Mutating a nanobody against bacterial mannose-1-phosphate guanylyltransferase 1

The surface this nanobody covered on bacterial mannose-1-phosphate guanylyltransferase 1 was a set of beta strands and their neighbouring loops. It offered exposed backbone for hydrogen bonding, a hydrophobic patch of leucine and valine, and several glutamates. All structures here were modelled, and each effect on binding was predicted by evaluating those models, with nothing measured.

Target sequence: MESSQNGIYLEVGKRPWGEYYVLQDEEYFKLKKIVVNPGQRLSYQYHFKRQEFWTVVKGNAVVTLEGEEHLLGYGESIFIPREAKHRIENRSSETLEFVEVQTGSYFGEDDIVRIEDDYQRD

Starting nanobody: QVQLQESGGGLVQAGGSLRLSCAASGSIGSINRGGWYRQAPGKEREFVAAINRGGRTDYADSVKGRFTISRDNAKNTVYLQMNSLKPEDTAVYYCAVNLVGPNSPAYWGQGTQVTVSS

Here is the predicted structure of the unmutated complex.
């Protein structure tokens, strides 16, 4: 990995709810760090061709998985199966950071189906 | 089926103290993470404090130094000691726990009212 304006990251993306950082992007897995600003949440969504493993590294998360809420703090993890509806929320005044490992056959964002999106993105 | 029994809420004057308790019973698992959220009228439910199985605690900035979360593993109970209460702390307080295990869902208490008068 070569040094750049992004440092060790392959990609840095900004979103209304925070930021994401791509650390690895291989044909067989993708690794991101995701930062969720206080009071923000990601879209409620699912995807067909990948599963995800989330580990909280800072803050406290509320994860909705198939309609059930799960609480995660530092060092705690959850598995997101293919096609499972999921959302992560930061209901705290502090920043939430988690690491996401994607495994599966395809990691493109066009595999995502958004059910609810606070920012009405297309 | 896990049941959560919350207690300790009520009416208190500003500057006062309350201690909330949340006892888990029924289906027999150890509490992995216990915590408290609160919801004031017209607002979304917000994080207050959490304690994990190892005793690590986290607090919302607005309560740091005033609130202390603790747990008694033998009683499967989580406590929130609330000192130096302010009118802004007025809310329904919800206990939230998950049990040890993979992908364990959260169990929420029914809520207990805390009202801080000026």
């Amino acid at each position: 990995m070569e040094s750049s304006q992004n440092g060790i990251y392959l990609e840095v993306g900004k979103r209304p709810w925070g930021e994401y950082y791509v650390l690895q992007d291989e044909e067989y897995f993708k690794l991101k760090k995701i930062v969720v600003n206080p009071g923000q949440r990601l879209s409620y969504q699912y995807h067909f061709k990948r599963q995800e493993f989330w580990t909280v590294v800072k803050g406290n998360a509320v994860v909705t998985l198939e309609g059930e809420e799960h609480l995660l703090g530092y060092g705690e993890s959850i598995f997101i199966p293919r096609e499972a509806k999921h959302r992560i929320e930061n209901r705290s005044s502090e920043t939430l950071e988690f690491v996401e490992v994607q495994t599966g056959s395809y990691f493109g964002e066009d595999d995502i189906v958004r059910i609810e999106d606070d920012y009405q993105r297309d | 089926q896990v049941q959560l029994q919350e207690s300790g809420g009520g009416l208190v004057q500003a500057g006062g103290s309350l201690r909330l308790s949340c006892a888990a019973s029924g289906s027999i698992g150890s509490i992995n993470r216990g915590g408290w959220y609160r919801q004031a009228p017209g607002k979304e439910r917000e994080f207050v404090a959490a304690i994990n199985r190892g005793g690590r605690t986290d607090y919302a900035d607005s309560v740091k130094g005033r609130f202390t979360i603790s747990r008694d593993n033998a009683k499967n109970t989580v406590y929130l000691q609330m000192n130096s209460l302010k009118p802004e702390d007025t809310a329904v307080y919800y206990c939230a726990v998950n049990l040890v295990g993979p992908n364990s869902p959260a169990y929420w208490g029914q809520g207990t009212q805390v009202t801080v008068s000026s």

Residues are numbered sequentially along each chain, without an antibody numbering scheme.

In the starting model, the nanobody's CDR3 lay along the target strand from Glu68 to Leu71, while Arg33 in CDR1 formed a salt bridge with target Glu76. The framework took part too: Tyr37 and Trp108 rested against target Leu71, and Phe47 paired its backbone with that of target Arg91. Each variant was made from the best design so far, the incumbent, and compared with it.

1. The CDR3 mutation p.Asn103Gln was predicted to improve binding. Asn103 had hydrogen-bonded to the backbone of target Phe79. Glutamine kept that bond, added packing against target Ile78 and Phe79, and bonded through its own backbone to target His70. Its extra methylene plausibly let it lie against the hydrophobic residues while the amide stayed satisfied. Although binder Arg33 lost touch with target Leu72, this variant became the incumbent.

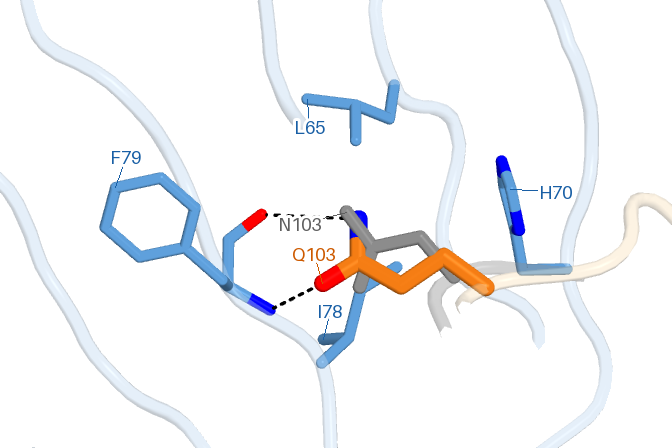
Close-up of p.Asn103Gln, with the old side chain in gray, the new one in orange, and target Leu65, His70, Ile78 and Phe79 in blue. The close-ups each come from a single predicted structure, whose polar contacts are dashed; the text follows the consensus of the predictions, so the two can differ.

2. In CDR1, p.Asn32Arg was expected to enhance affinity. The asparagine had made no steady contact, whereas arginine formed a salt bridge with target Glu76 and a hydrogen bond to the backbone of target Leu71. Length and positive charge probably both helped it reach these partners. Elsewhere, binder Arg33 regained target Leu72 and Gln103 lost its packing on target Ile78. Arg32 was carried forward along with Gln103.

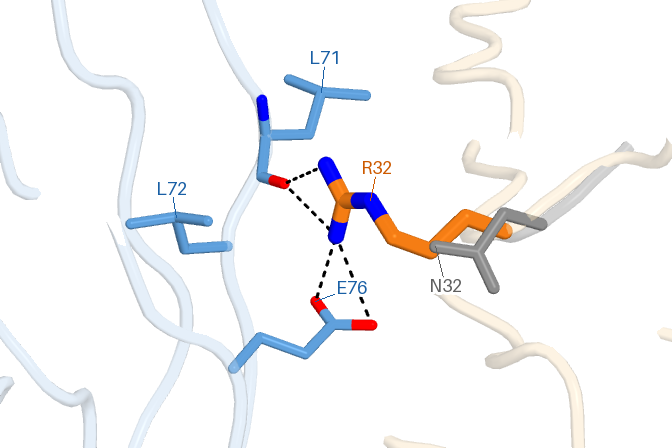
The p.Asn32Arg site with target Leu71, Leu72 and Glu76.

3. With p.Pro105Ile in CDR3, the design ranked about level with the incumbent. Isoleucine leaned on target Glu68 just as proline had. This suggested that a modest aliphatic side chain could do the job without proline's rigid ring, but with no gain, Pro105 stayed.

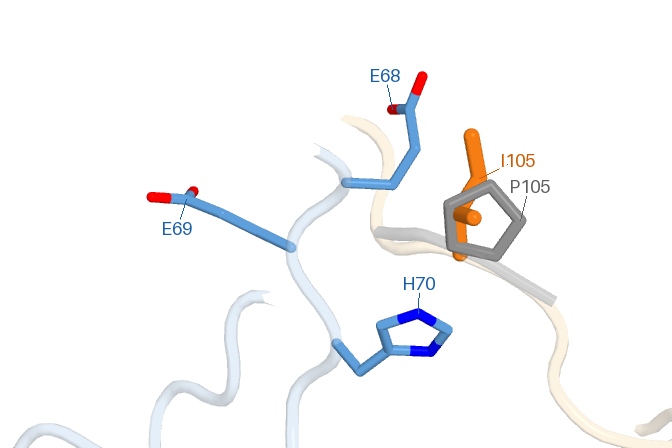
The p.Pro105Ile site beside target Glu68, Glu69 and His70.

4. The CDR2 mutation p.Gly54Glu left predicted binding essentially unchanged. Neither residue made steady contact with the target, so the new carboxylate had no partner there. A salt bridge appeared elsewhere, between binder Lys64 and target Glu94, without evident benefit, and Gly54 was kept.

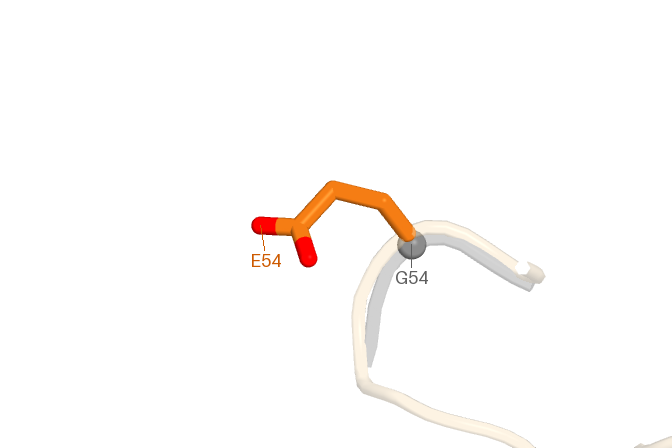
Close-up of p.Gly54Glu, with no target residue near enough to draw.

5. The variant p.Arg33His, in CDR1, was expected to bind about as well as the incumbent. Arg33 had stretched across target Leu71, Leu72, Gly73 and Glu76, with a hydrogen bond to Asn60 and a salt bridge to Glu76. Histidine still touched target Leu71 and Glu76 and hydrogen-bonded to the latter, while binder Asp58 picked up target Asn60. That redistribution may have made up for the shorter reach. Arg33 remained.

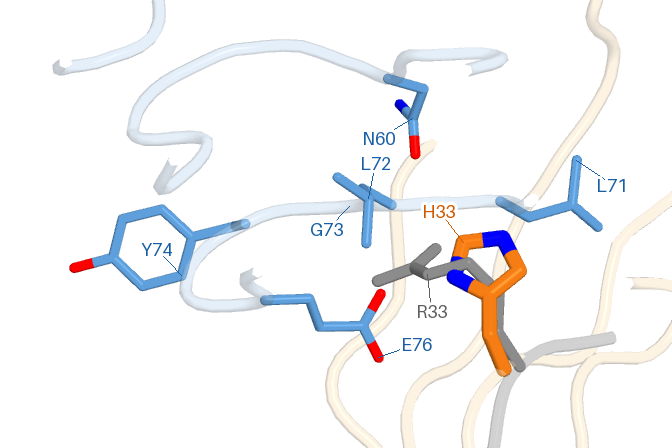
The p.Arg33His site among target Asn60, Leu71, Leu72, Gly73, Tyr74 and Glu76.

6. The reversion p.Gln103Asn made no clear difference to predicted affinity. Asparagine kept the hydrogen bond to the backbone of target Phe79 but gave up packing on that residue. Glutamine's earlier advantage was thus not apparent with Arg32 present, perhaps because its contact with target Ile78 had already gone. A mutation's value can depend on its background. The incumbent kept Gln103.

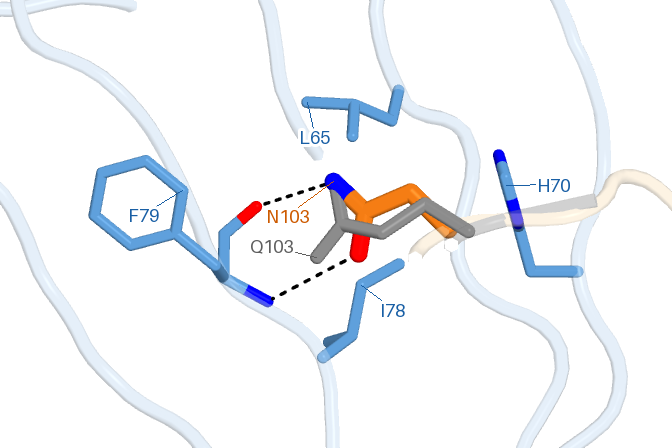
Close-up of p.Gln103Asn with target Leu65, His70, Ile78 and Phe79.

7. In CDR2, p.Asp58Ser ranked alongside the incumbent. Asp58 had only grazed target Asn60. Serine hydrogen-bonded to it, but binder Arg33 lost its own bond to the same residue. One partner seemed simply to have replaced another, and the mutation was not adopted.

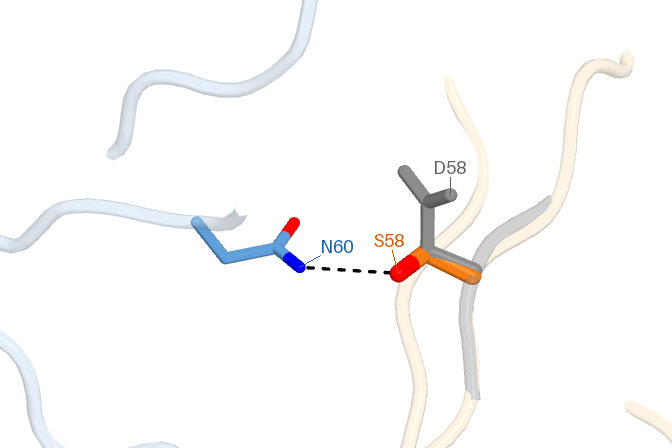
The p.Asp58Ser site next to target Asn60.

8. The CDR3 mutation p.Ala106Asn was predicted to impair binding severely. Ala106 had paired its backbone with that of target Glu69 and set its methyl against target Leu71. The variant could not be placed reliably on the target, so its contacts were unknown. A larger, polar side chain probably fitted poorly where the backbones approached so closely.

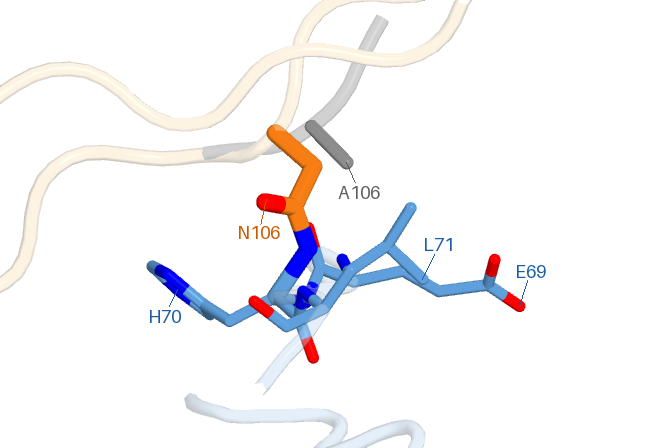
Close-up of p.Ala106Asn with target Glu69, His70 and Leu71.

9. At the same position, p.Ala106Leu ranked far lower than the incumbent. It too gave no trustworthy binding geometry. Leucine is a chemically reasonable neighbour for target Leu71, so this result and the previous one pointed to size as the likely problem, with extra bulk disturbing the backbone pairing. Ala106 stayed.

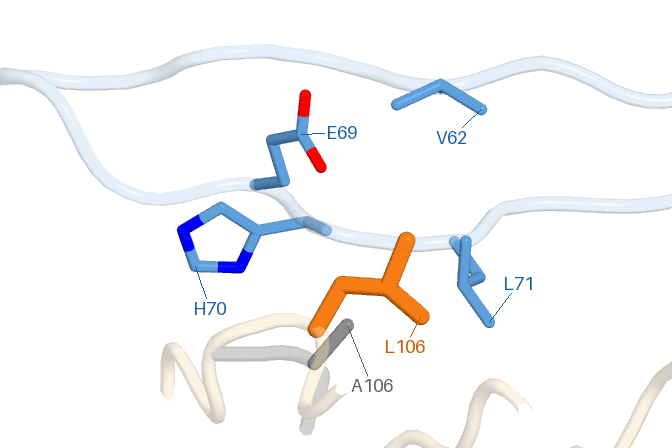
The p.Ala106Leu variant laid onto the earlier design's pose, with target Val62, Glu69, His70 and Leu71.

10. The variant p.Asn98Trp, also in CDR3, was expected to be a much weaker binder. Asn98 had hydrogen-bonded to the backbone of target Leu71, and with tryptophan no dependable complex emerged. A bulky indole presumably could neither reproduce the small amide's bond nor find room against the strand. Asn98 was retained.

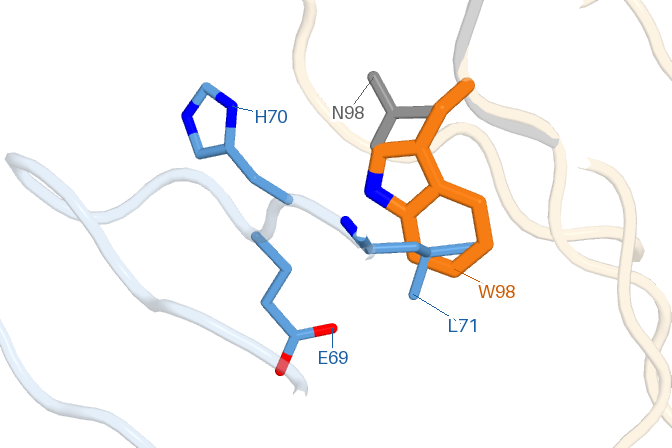
The p.Asn98Trp variant laid onto the earlier design's pose, with target Glu69, His70 and Leu71.

11. The charge reversal p.Arg56Glu in CDR2 had little effect on predicted binding. Arg56 had rested on target Tyr74, while glutamate found no steady partner. Binder Asp58 took over the bond to target Asn60 from Arg33 and came near the like charge of target Glu94, which gained a salt bridge with binder Lys64. Either the Tyr74 contact mattered little or these shifts cancelled out. Arg56 stayed.

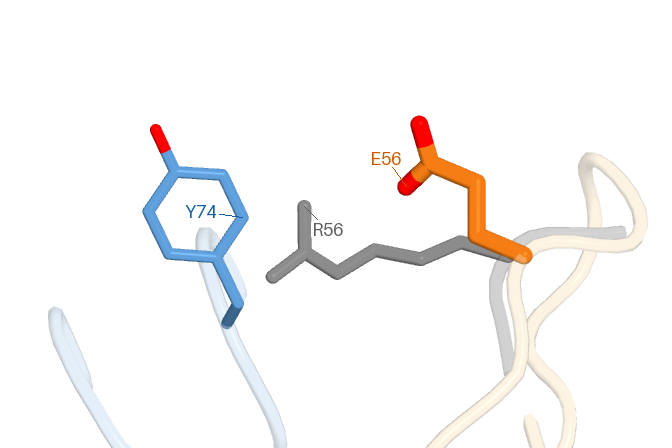
The p.Arg56Glu site with target Tyr74.

12. Back in CDR3, p.Gln103Leu was expected to reduce affinity sharply. Gln103 had both touched target Phe79 and bonded to its backbone, but the leucine variant had no convincing placement. Leucine is similar in size, yet its side chain cannot hydrogen-bond. Since both asparagine and glutamine were tolerated, the amide looked like the important feature, and Gln103 was kept.

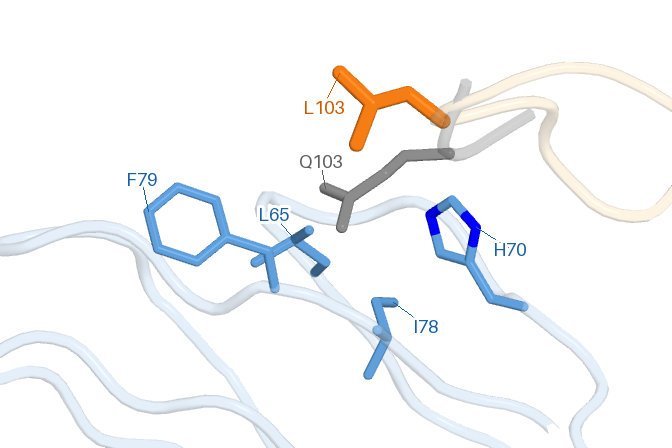
Close-up of p.Gln103Leu with target Leu65, His70, Ile78 and Phe79.

13. With p.Gly29Ser in CDR1, the ranking hardly moved. Neither glycine nor serine engaged the target consistently, so this part of the loop apparently accepted a small side chain without using it. The incumbent stood.

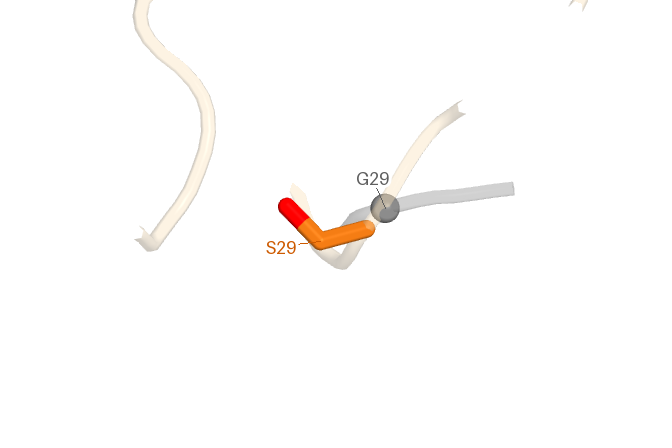
Close-up of p.Gly29Ser, with no target residue within drawing distance.

14. The CDR3 variant p.Pro105Tyr ranked far below the incumbent. Proline had sat against target Glu68, and the tyrosine variant yielded no reliable complex to inspect. Because isoleucine had been tolerated, losing proline was unlikely to be the cause. More probably the large aromatic ring did not fit beside the strand. Pro105 remained.

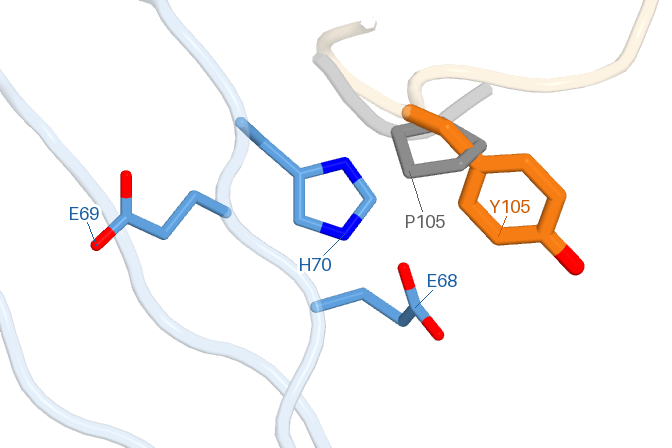
The p.Pro105Tyr site with target Glu68, Glu69 and His70.

15. In CDR2, p.Tyr59Arg was predicted to be roughly neutral for binding. Tyrosine had merely brushed target Glu94, and arginine did no more. Placing a positive charge near a glutamate did not produce a salt bridge here, and the nanobody kept Tyr59.

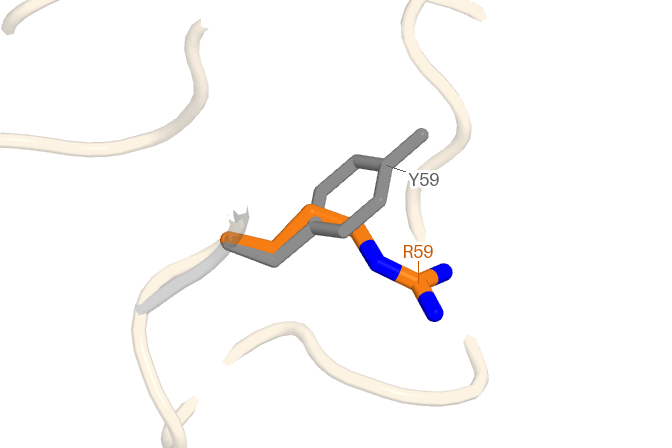
Close-up of p.Tyr59Arg, with no target residue close enough to be shown.

16. The CDR2 mutation p.Asp58Gln was expected to reduce affinity. In place of aspartate's glancing contact with target Asn60, glutamine hydrogen-bonded to the backbone of target Gly59. Binder Lys64 also gained a salt bridge with target Glu94, and Gln103 regained target Ile78. These added contacts did not explain the decline, and the variant was dropped.

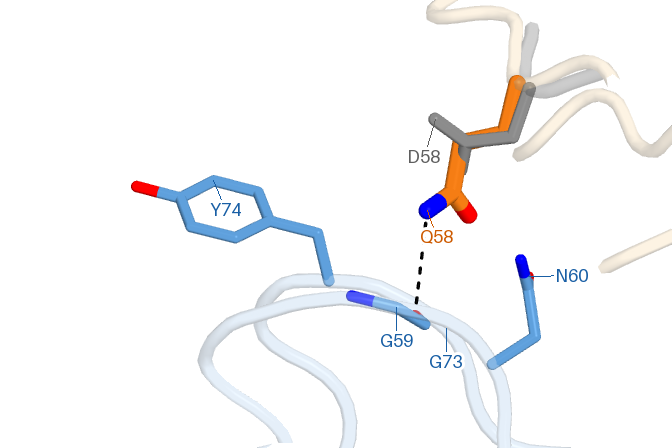
The p.Asp58Gln site with target Gly59, Asn60, Gly73 and Tyr74.

17. At that position again, p.Asp58Asn was predicted to impair binding greatly. Asparagine hydrogen-bonded to target Asn60 and binder Gln103 touched target Ile78, but Arg33 lost its packing on target Gly73 and Glu76. Disturbing Arg33 may have contributed, though the contacts hardly accounted for so large a drop. Loss of charge alone was no explanation either, since serine had been tolerated. Asp58 stayed.

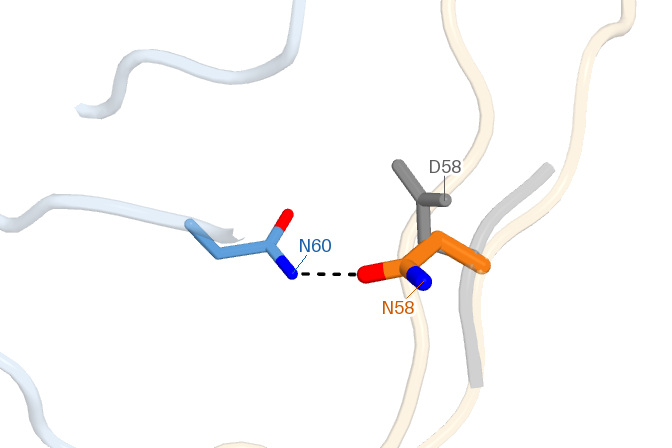
Close-up of p.Asp58Asn beside target Asn60.

18. The CDR1 variant p.Arg33Thr was expected to be a weaker binder. Threonine hydrogen-bonded to target Glu76 but lacked arginine's salt bridge, its bond to target Asn60 and its packing on target Leu71, Leu72, Gly73 and Glu76. Histidine had managed without the salt bridge while still covering Leu71 and Glu76, so lost packing seemed the likelier cause. Arg33 was retained.

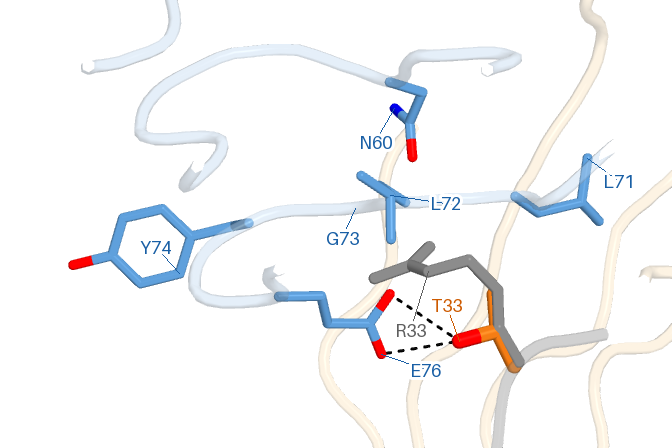
The p.Arg33Thr site among target Asn60, Leu71, Leu72, Gly73, Tyr74 and Glu76.

The best design overall was variant 2, carrying p.Asn32Arg/p.Asn103Gln. It ranked far higher than the starting nanobody, and its interface was predicted with confidence.

Final nanobody: QVQLQESGGGLVQAGGSLRLSCAASGSIGSIRRGGWYRQAPGKEREFVAAINRGGRTDYADSVKGRFTISRDNAKNTVYLQMNSLKPEDTAVYYCAVNLVGPQSPAYWGQGTQVTVSS

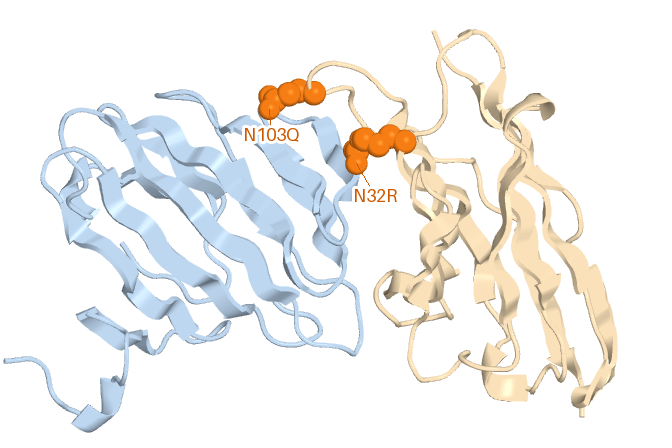
The whole final complex, with the target in pale blue, the nanobody in pale orange and the side chains changed by p.Asn32Arg/p.Asn103Gln as orange spheres.

For this target, the predictions favored a CDR3 fitted closely to exposed strand backbone. That meant alanine at binder position 106, pairing with target Glu69, and asparagine at 98, bonding to target Leu71. It also meant an amide at 103 for the backbone of target Phe79, and a modest aliphatic residue such as proline or isoleucine at 105. The framework aromatics Tyr37, Phe47 and Trp108 supplied further packing, though no variant tested them.

In CDR1, the predictions favored arginine at 32 to reach target Glu76, and a side chain at 33 large enough to cover target Leu71 and Glu76, as arginine and histidine did. Binder positions 29, 54, 56 and 59 were indifferent to the substitutions tried, while 58 accepted aspartate or serine. The changes to avoid were added bulk at 98 or 106, a large aromatic at 105, a purely hydrophobic side chain at 103, a short one at 33 and an amide at 58, even where that amide made a new hydrogen bond in the model.